Antibody variants against a Bacteroidota nucleoside phosphorylase

The target was pyrimidine/purine nucleoside phosphorylase from Bacteroidota.

Target sequence: MSTTNNESPVAHNSYFDGTVQSLALATDKGKATVGVMKPGKYTFGTAAPEEMIVVAGELNVKLPGEDWAVYYAHQPFSIAANQSFDVSCDNDVAYICYYG

Starting antibody Fv, numbered sequentially along each chain: VH: EVQLVQSGAEVKKPGSSVKVSCKASGGIFRDSIFSWVRQAPGQGLEWMGAIILIVDEANYAQKFQGRVTITADESTSTAYMELSSLRSEDTAVYYCARKLLSNPESGYWGQGTLVTVSS VL: NFMLTQPHSVSESPGKTVTISCTRSSGSIEVDYVQWYQQRPGSAPTTVIYEDSKRPSGVPDRFSGSIDSSSNSASLTISGLKTEDEADYYCQSYDDSNKEGIFGGGTKLTVL

Folding the sequences together gives this model.
């Protein structure tokens, strides 16, 4: 699908003055990003359904309509399209996010 | 500060195409969802489609499927909407709107582009 | 797709309160966030409510949004009406199944 003009073979995303960064990839499950978060608090919006899996570290997550919960490595959570959610972490976190 | 500046007004003949640009400044470009919304004279707002840059995906309203193409160019920080097979009913002001995924309260609108379709 | 239905017009005096409804025709109003936009004549729209009830920075707290599940509707409430509030107001939501944004028909607010 050729809907954008991407100048790099691996698209790079940077948020929050560089404290969250991700790289885009295609997978058998669809489009995904692999990312790193530095310690902090962040609010993200969604444009498509997402499944996020912590790869390393511990992530505090507040999903719509739910209380804060901690997700450890290999634990997934999902968010519907056009929602927002909050996260925080005290140490570095790595993650993969699947879209669609 | 985020600003969206659209290309100037156009007069087009039926059956032709128009491509409207939306130059964004401020914010991180790939953090964007760009939406295109039109408004015919005296009418309400009509959603045409959007492009989600983080996954390079465009989605279109069923009414425009096959006639509209939404693209973006990161190197120029510009989103585009192209509408083909123009009819007189396509005479409208075309707006781009931008939302930043890392700032859910964000919502910015361009100034609008008048496209007039006449013989 | 579902439709969002708004009254064609509403009017009220300065200092009073007005409520503009936005009724969803199918599926629950609760499953997709509702935005509200203000459009003054000759101008681009601006966002006054996002995510059902939240205000962007710079929008006065006399603007509020709410959801009523029993009537399957969203409402924009403007208290302490000012003449500058005279505008067209649109609700908007997403049809997640069809990946399509949906606008209501718009409501002309007149401040008498």
């Amino acid at each position: 699908m050729s809907t954008t003009n991407n100048e790099s073979p691996v698209a790079h995303n940077s948020y929050f003055d560089g404290t969250v960064q991700s790289l885009a990839l295609a997978t058998d499950k669809g489009k995904a990003t692999v990312g790193v978060m530095k310690p902090g608090k962040y609010t993200f919006g969604t444009a498509a359904p997402e499944e996020m899996i912590v790869v390393a570290g511990e992530l505090n997550v507040k999903l719509p309509g739910e209380d804060w919960a901690v997700y450890y490595a290999h634990q997934p959570f999902s968010i519907a399209a056009n929602q927002s959610f909050d996260v925080s972490c005290d140490n570095d976190v790595a993650y993969i996010c699947y879209y669609g | 500060e985020v600003q969206l500046v659209q290309s100037g007004a156009e007069v087009k003949k039926p059956g032709s195409s128009v491509k409207v640009s939306c130059k964004a400044s401020g914010g991180i470009f790939r953090d964007s969802i760009f939406s295109w919304v039109r408004q015919a004279p005296g009418q309400g707002l009509e959603w045409m489609g959007a492009i989600i840059l983080i996954v390079d995906e465009a989605n279109y309203a069923q009414k425009f499927q096959g006639r509209v193409t939404i693209t973006a160019d990161e190197s120029t920080s510009t989103a585009y909407m192209e509408l083909s097979s123009l009819r007189s009913e396509d005479t409208a002001v075309y707006y781009c709107a931008r939302k930043l995924l890392s700032n859910p309260e964000s919502g910015y609108w361009g100034q609008g582009t008048l496209v007039t379709v006449s013989s | 797709n579902f439709m969002l239905t708004q009254p064609h017009s509403v009017s009220e005096s300065p200092g009073k309160t007005v409520t503009i409804s936005c009724t969803r025709s199918s599926g629950s109003i609760e499953v997709d966030y509702v935005q509200w936009y203000q459009q003054r004549p000759g101008s681009a729209p601006t966002t006054v409510i996002y995510e059902d009830s939240k205000r962007p920075s710079g929008v006065p707290d006399r603007f509020s949004g709410s959801i009523d599940s029993s009537s399957n509707s969203a409402s924009l409430t403007i208290s302490g009406l000012k003449t500058e509030d005279e505008a067209d107001y649109y609700c908007q939501s997403y049809d997640d199944s069809n990946k399509e944004g949906i606008f209501g028909g718009g409501t002309k607010l007149t401040v008498l």

All structures and effects on binding described here were computed, and none was tested by experiment.

Round 1 introduced heavy I54A into CDR-H2 of the starting design and was predicted to tighten binding. Heavy Ile54 had rested against target Tyr99. Alanine gave up that contact, but its backbone formed a hydrogen bond with target Asn13, and neighboring heavy Val55 reached target Ala32. The smaller side chain may have let the loop settle closer. This variant became the current lead.

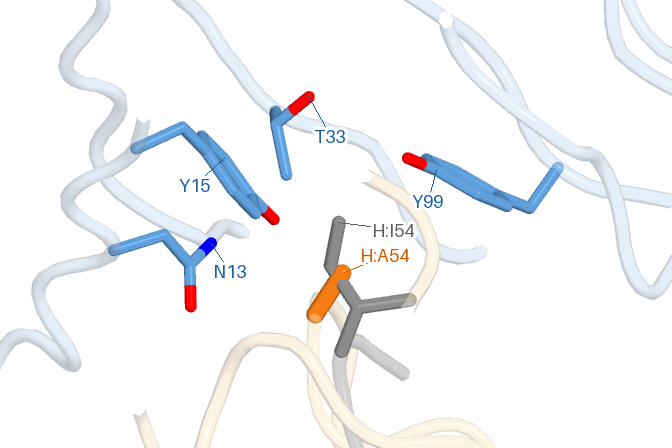
Heavy I54A near target Asn13, Tyr15 and Tyr99, with the old side chain gray, the new one orange and target residues blue. The close-ups each come from a single predicted structure, whose polar contacts are dashed; a bond that most other predictions lack is treated as absent in the text.

In round 2, the light Y94S variant was modeled as roughly equivalent to the current lead. The CDR-L3 tyrosine had lain against target Asn82, whereas serine only grazed target Ala81 and Asn82. A new hydrogen bond from the light Val31 backbone to target Gln83 may have offset the loss of the ring. The substitution was not kept.

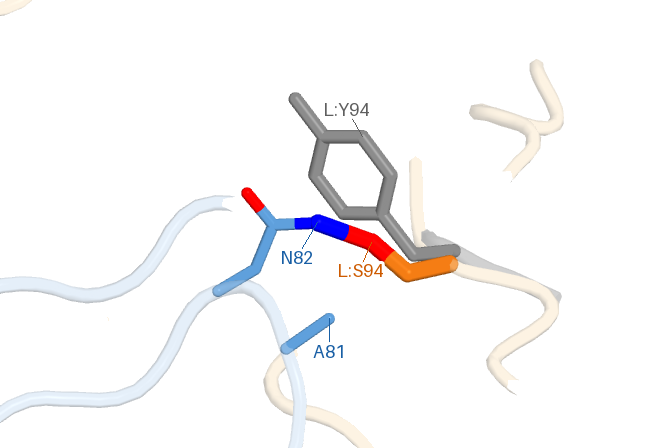
Light Y94S beside target Ala81 and Asn82.

Following heavy P104Y in round 3, the antibody was expected to bind about as strongly as before. The CDR-H3 proline had touched target Thr43 and Ser84. Tyrosine instead met target Gly45 and Gln83 and hydrogen-bonded to the Thr46 backbone, apparently exchanging one set of contacts for another of similar worth. Proline stayed.

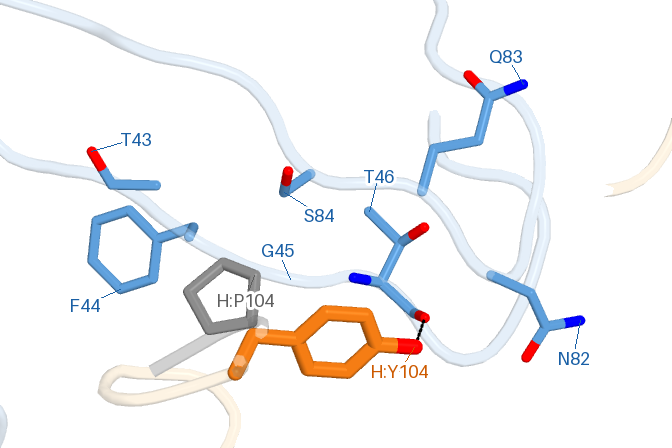
Heavy P104Y with target Thr43 to Thr46 and Asn82 to Ser84.

Round 4 made heavy L101K, and predicted affinity rose greatly relative to the current lead. In CDR-H3, leucine had touched target Thr46 and shared a backbone-to-backbone hydrogen bond with target Gly45. Lysine kept that bond, added another to the Gly45 backbone, lay against target Tyr15 and Phe44, and formed a salt bridge with target Glu50. Lysine has a hydrocarbon stem and a positive tip, which plausibly suited a site with aromatic walls and an acidic partner. Heavy Ile52 and Ala54 also gained contact with target Tyr99. The substitution was carried forward.

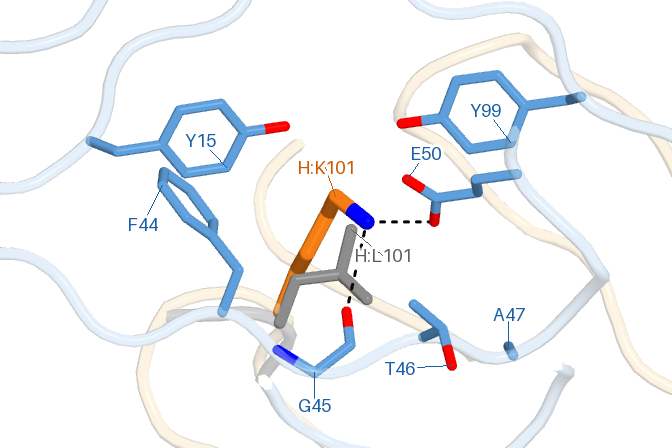
Heavy L101K among target Tyr15, Phe44, Gly45 and Glu50.

Round 5 tried heavy K101Y, and computed binding went down. Tyrosine retained the backbone bond to target Gly45 and spread across target Tyr15, Phe44, Gly45, Thr46 and Glu50, but it offered Glu50 a hydrogen bond in place of a salt bridge. Heavy Ile52 also lost target Ala48 and Tyr99. Broader contact from a neutral ring seemed a poor replacement for charge pairing, and lysine remained.

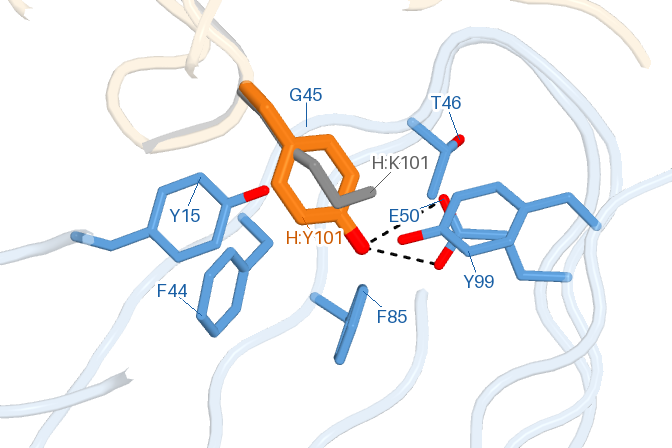
Heavy K101Y among target Tyr15, Phe44, Thr46 and Glu50.

After heavy S102Y/light Y33L in round 6, the antibody was predicted to bind far more loosely. Heavy Ser102 in CDR-H3 had sat against target Tyr15 and Phe16, and light Tyr33 in CDR-L1 against target Gln83. The variant could not be placed reliably on the target, so its contacts were unknown. A large ring might have crowded the serine's site, but this round could not separate the two substitutions. Both were dropped.

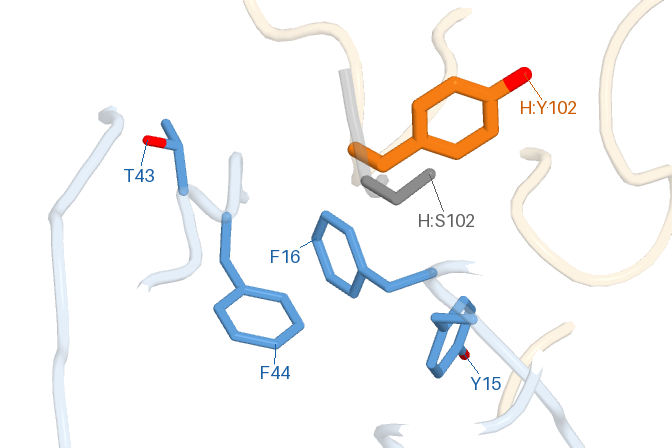
Heavy S102Y with target Tyr15, Phe16, Thr43 and Phe44.

Built into the current lead in round 7, heavy D31L/P104Y greatly weakened modeled binding. In CDR-H1, leucine touched target Tyr15 as aspartate had. Heavy Tyr104 gave up proline's contacts with target Thr43, Phe44 and Ser84, kept Gly45, and hydrogen-bonded to Asn82 and the Thr46 backbone. Since P104Y alone had been neutral, losing the aspartate was a plausible cause. However, that earlier test preceded heavy Lys101, beside which the proline sat more extensively on the target, so either substitution could have contributed. Neither was kept.

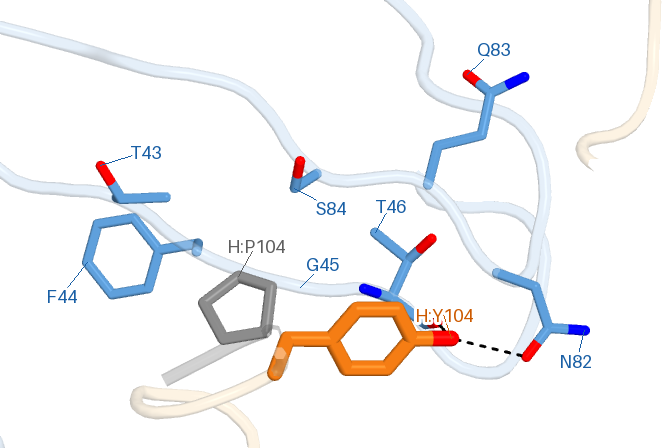
Heavy P104Y near target Thr43, Phe44, Gly45, Thr46 and Asn82.

In round 8, the heavy E57L variant was a stronger predicted binder than the current lead. The CDR-H2 glutamate had only brushed target Lys31 and Tyr99, while leucine settled against Lys31. The backbone hydrogen bond to that lysine passed from heavy Val55 to heavy Asp56, and heavy Lys101 gained contact with target Tyr99. The nonpolar stem of target Lys31 may have offered more here than its charge did. The variant became the current lead.

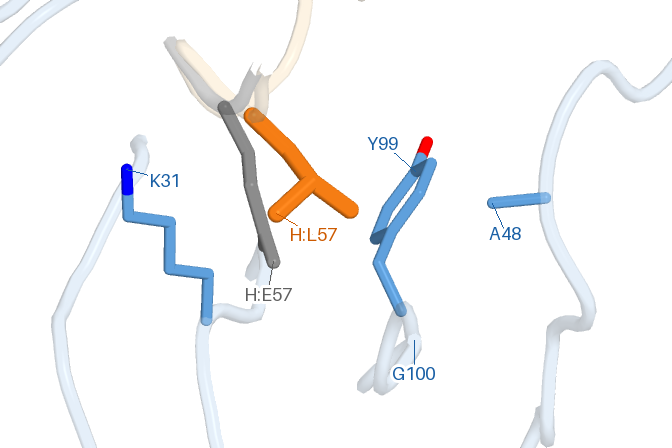
Heavy E57L beside target Lys31, Ala48, Tyr99 and Gly100.

Following heavy K101I in round 9, the antibody was expected to bind more weakly. Isoleucine preserved the contacts with target Tyr15 and Phe44 and the backbone pairing with Gly45. It lost the salt bridge to target Glu50, the additional bond to Gly45 and the contact with Tyr99. Leucine, tyrosine and isoleucine had now all fallen short of lysine, suggesting that this site rewarded reach combined with positive charge. Lysine was retained.

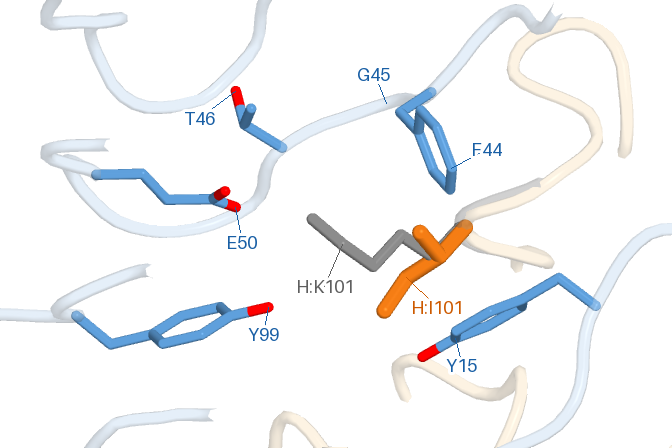
Heavy K101I among target Tyr15, Phe44, Gly45, Glu50 and Tyr99.

With light Y33L alone in round 10, predicted affinity was about maintained. Leucine still touched target Gln83, although tyrosine's packing and backbone hydrogen bond with target Asn82 disappeared. Those contacts appeared dispensable. The result also pointed to heavy S102Y as the likelier source of the loss in round 6, though the background had since changed. The current lead kept its tyrosine.

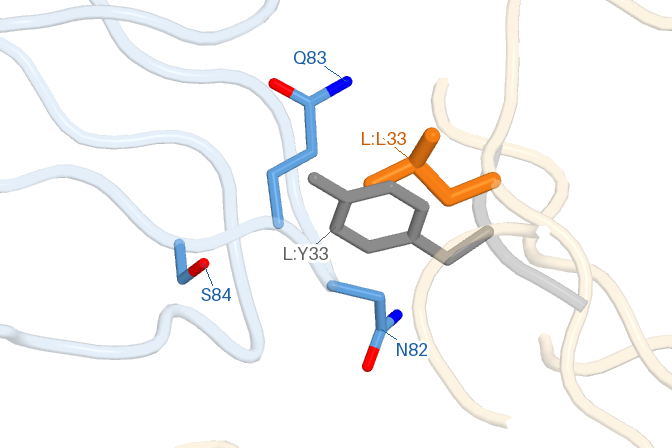
Light Y33L beside target Asn82, Gln83 and Ser84.

Round 11 combined heavy D56P/light S93K, and computed binding fell sharply. Heavy Asp56 in CDR-H2 had touched and hydrogen-bonded to target Thr4, whereas proline kept only the backbone bond to target Lys31. On either side, heavy Val55 lost target Ala32 and heavy Leu57 lost target Lys31, as might happen if proline's rigid ring distorted the loop. In CDR-L3, light Ser93 had skimmed target Asn82, and lysine found no stable partner. The loss could not be assigned to either substitution, and both were discarded.

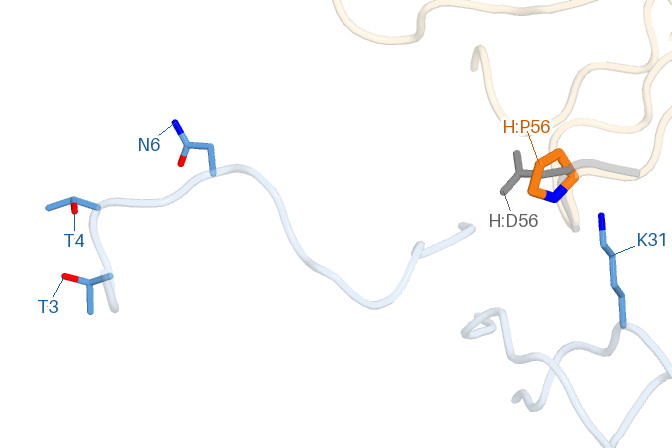
Heavy D56P near target Thr3, Thr4, Asn6 and Lys31.

After heavy L100F/light G101N in round 12, the antibody was predicted to bind more tightly. Light Gly101 in CDR-L3 had made no lasting contact, while asparagine hydrogen-bonded to target Asn82, which light Tyr33 released. Light Glu51 also gained a bond to the target Ser84 backbone. Neither leucine nor phenylalanine at heavy position 100 engaged the target steadily. The new asparagine bond was the most visible explanation, but phenylalanine might have helped indirectly by shaping CDR-H3. The pair entered the current lead together.

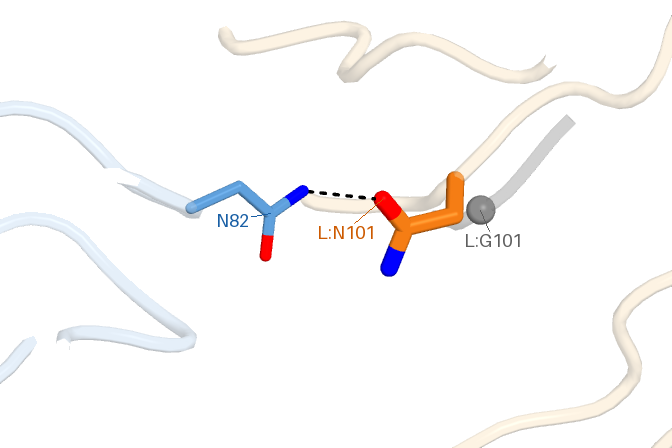
Light G101N beside target Asn82.

Introduced in round 13, light D96I left modeled binding about the same. The CDR-L3 aspartate had scarcely reached target Pro49, and isoleucine made fuller contact with its nonpolar ring. Meanwhile heavy Ile52 lost target Ala48, which may have canceled any gain. Aspartate stayed.

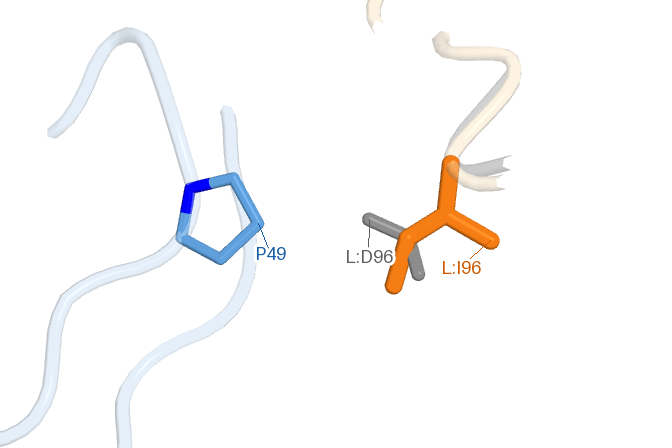
Light D96I beside target Pro49.

In round 14, the heavy N59Q variant was predicted to bind about as well as the current lead. The CDR-H2 asparagine had made glancing contact with target Ala48, and the longer glutamine merely brushed both Ala48 and Gly100. Extending the amide found no firm partner, and the substitution was not adopted.

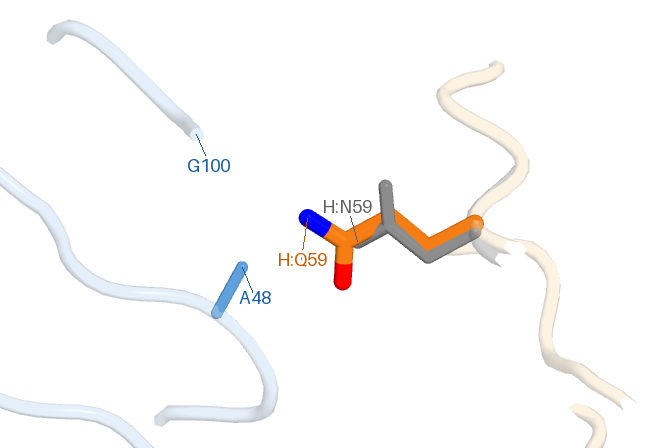
Heavy N59Q near target Ala48 and Gly100.

Following heavy R30I in round 15, the antibody bound more weakly in the predictions. The CDR-H1 arginine had hydrogen-bonded to target Asn13, which isoleucine could only lean against. Heavy Ile52 lost target Ala48 and heavy Ala54 lost target Tyr99, although light Lys99 gained a bond to the target Gly100 backbone. The amide of target Asn13 seemed to prefer a polar partner, and arginine remained.

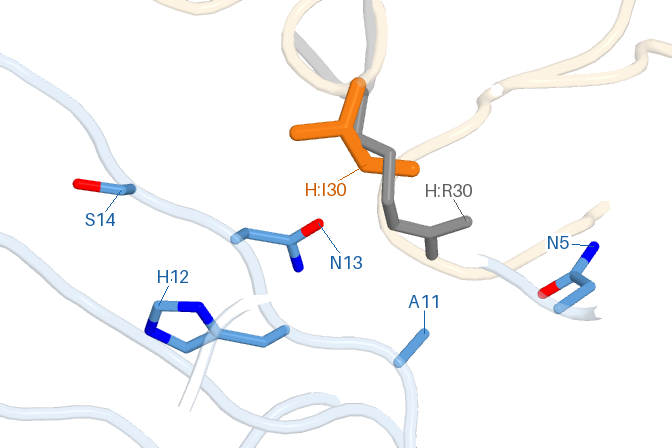
Heavy R30I with target Asn5, His12, Asn13 and Ser14.

With light E51M in round 16, predicted affinity held about level. The CDR-L2 glutamate had touched target Gln83 and hydrogen-bonded to both the side chain and backbone of target Ser84. Methionine instead rested against target Pro64, Gln83 and Ser84, and light Tyr33 also reached Pro64. Added packing apparently balanced the lost hydrogen bonds, and the current lead was unchanged.

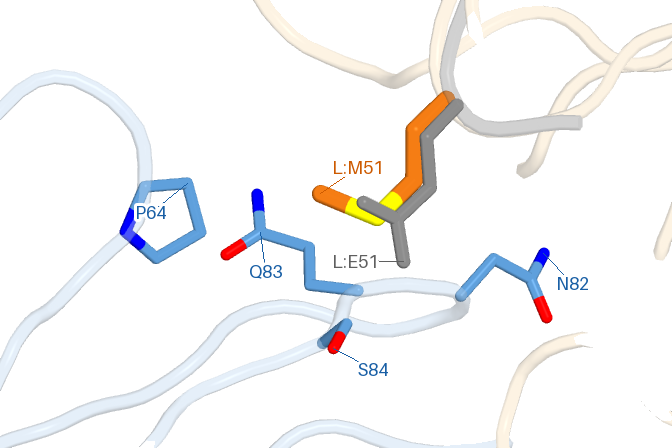
Light E51M near target Pro64, Gln83 and Ser84.

The best design overall came from round 12 and carried heavy I54A/E57L/L100F/L101K with light G101N. It was predicted to bind far better than the starting antibody, and its interface was modeled with confidence.

Final sequence: VH: EVQLVQSGAEVKKPGSSVKVSCKASGGIFRDSIFSWVRQAPGQGLEWMGAIILAVDLANYAQKFQGRVTITADESTSTAYMELSSLRSEDTAVYYCARKFKSNPESGYWGQGTLVTVSS VL: NFMLTQPHSVSESPGKTVTISCTRSSGSIEVDYVQWYQQRPGSAPTTVIYEDSKRPSGVPDRFSGSIDSSSNSASLTISGLKTEDEADYYCQSYDDSNKENIFGGGTKLTVL

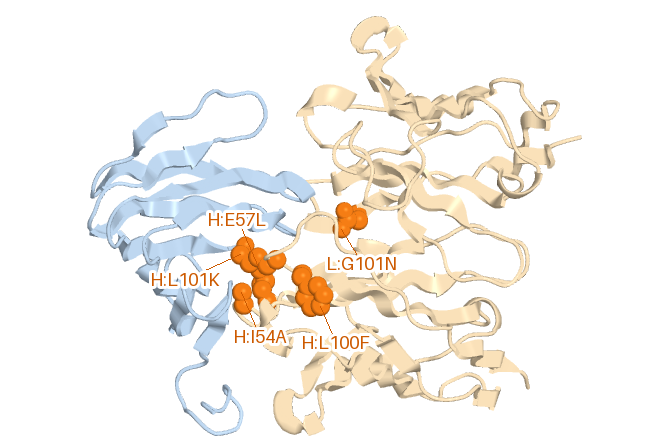
The final complex, with the target pale blue, the antibody pale orange and the side chains that differ from the start as orange spheres.

Taken together, the predictions favored an interface carried mainly by the heavy chain. The clearest preference was for lysine at heavy position 101, lying against target Tyr15, Phe44 and Tyr99 while bonding to Gly45 and pairing with Glu50. In CDR-H2 they favored a small residue at position 54 and a nonpolar one at 57, which joined heavy Ile52 and Val55 around target Tyr99 and Lys31. They also favored a hydrogen-bonding side chain at heavy position 30 for target Asn13, and light Asn101 facing target Asn82, tested only together with heavy Phe100.

Light positions 33, 51, 94 and 96 and heavy position 59 tolerated the replacements tried without predicted gain. The predictions argued against uncharged residues at heavy position 101 and isoleucine at heavy position 30. With less certainty, because the evidence came from paired substitutions, they also argued against a bulky ring at heavy 102, proline at heavy 56 together with lysine at light 93, and leucine at heavy 31 together with tyrosine at heavy 104.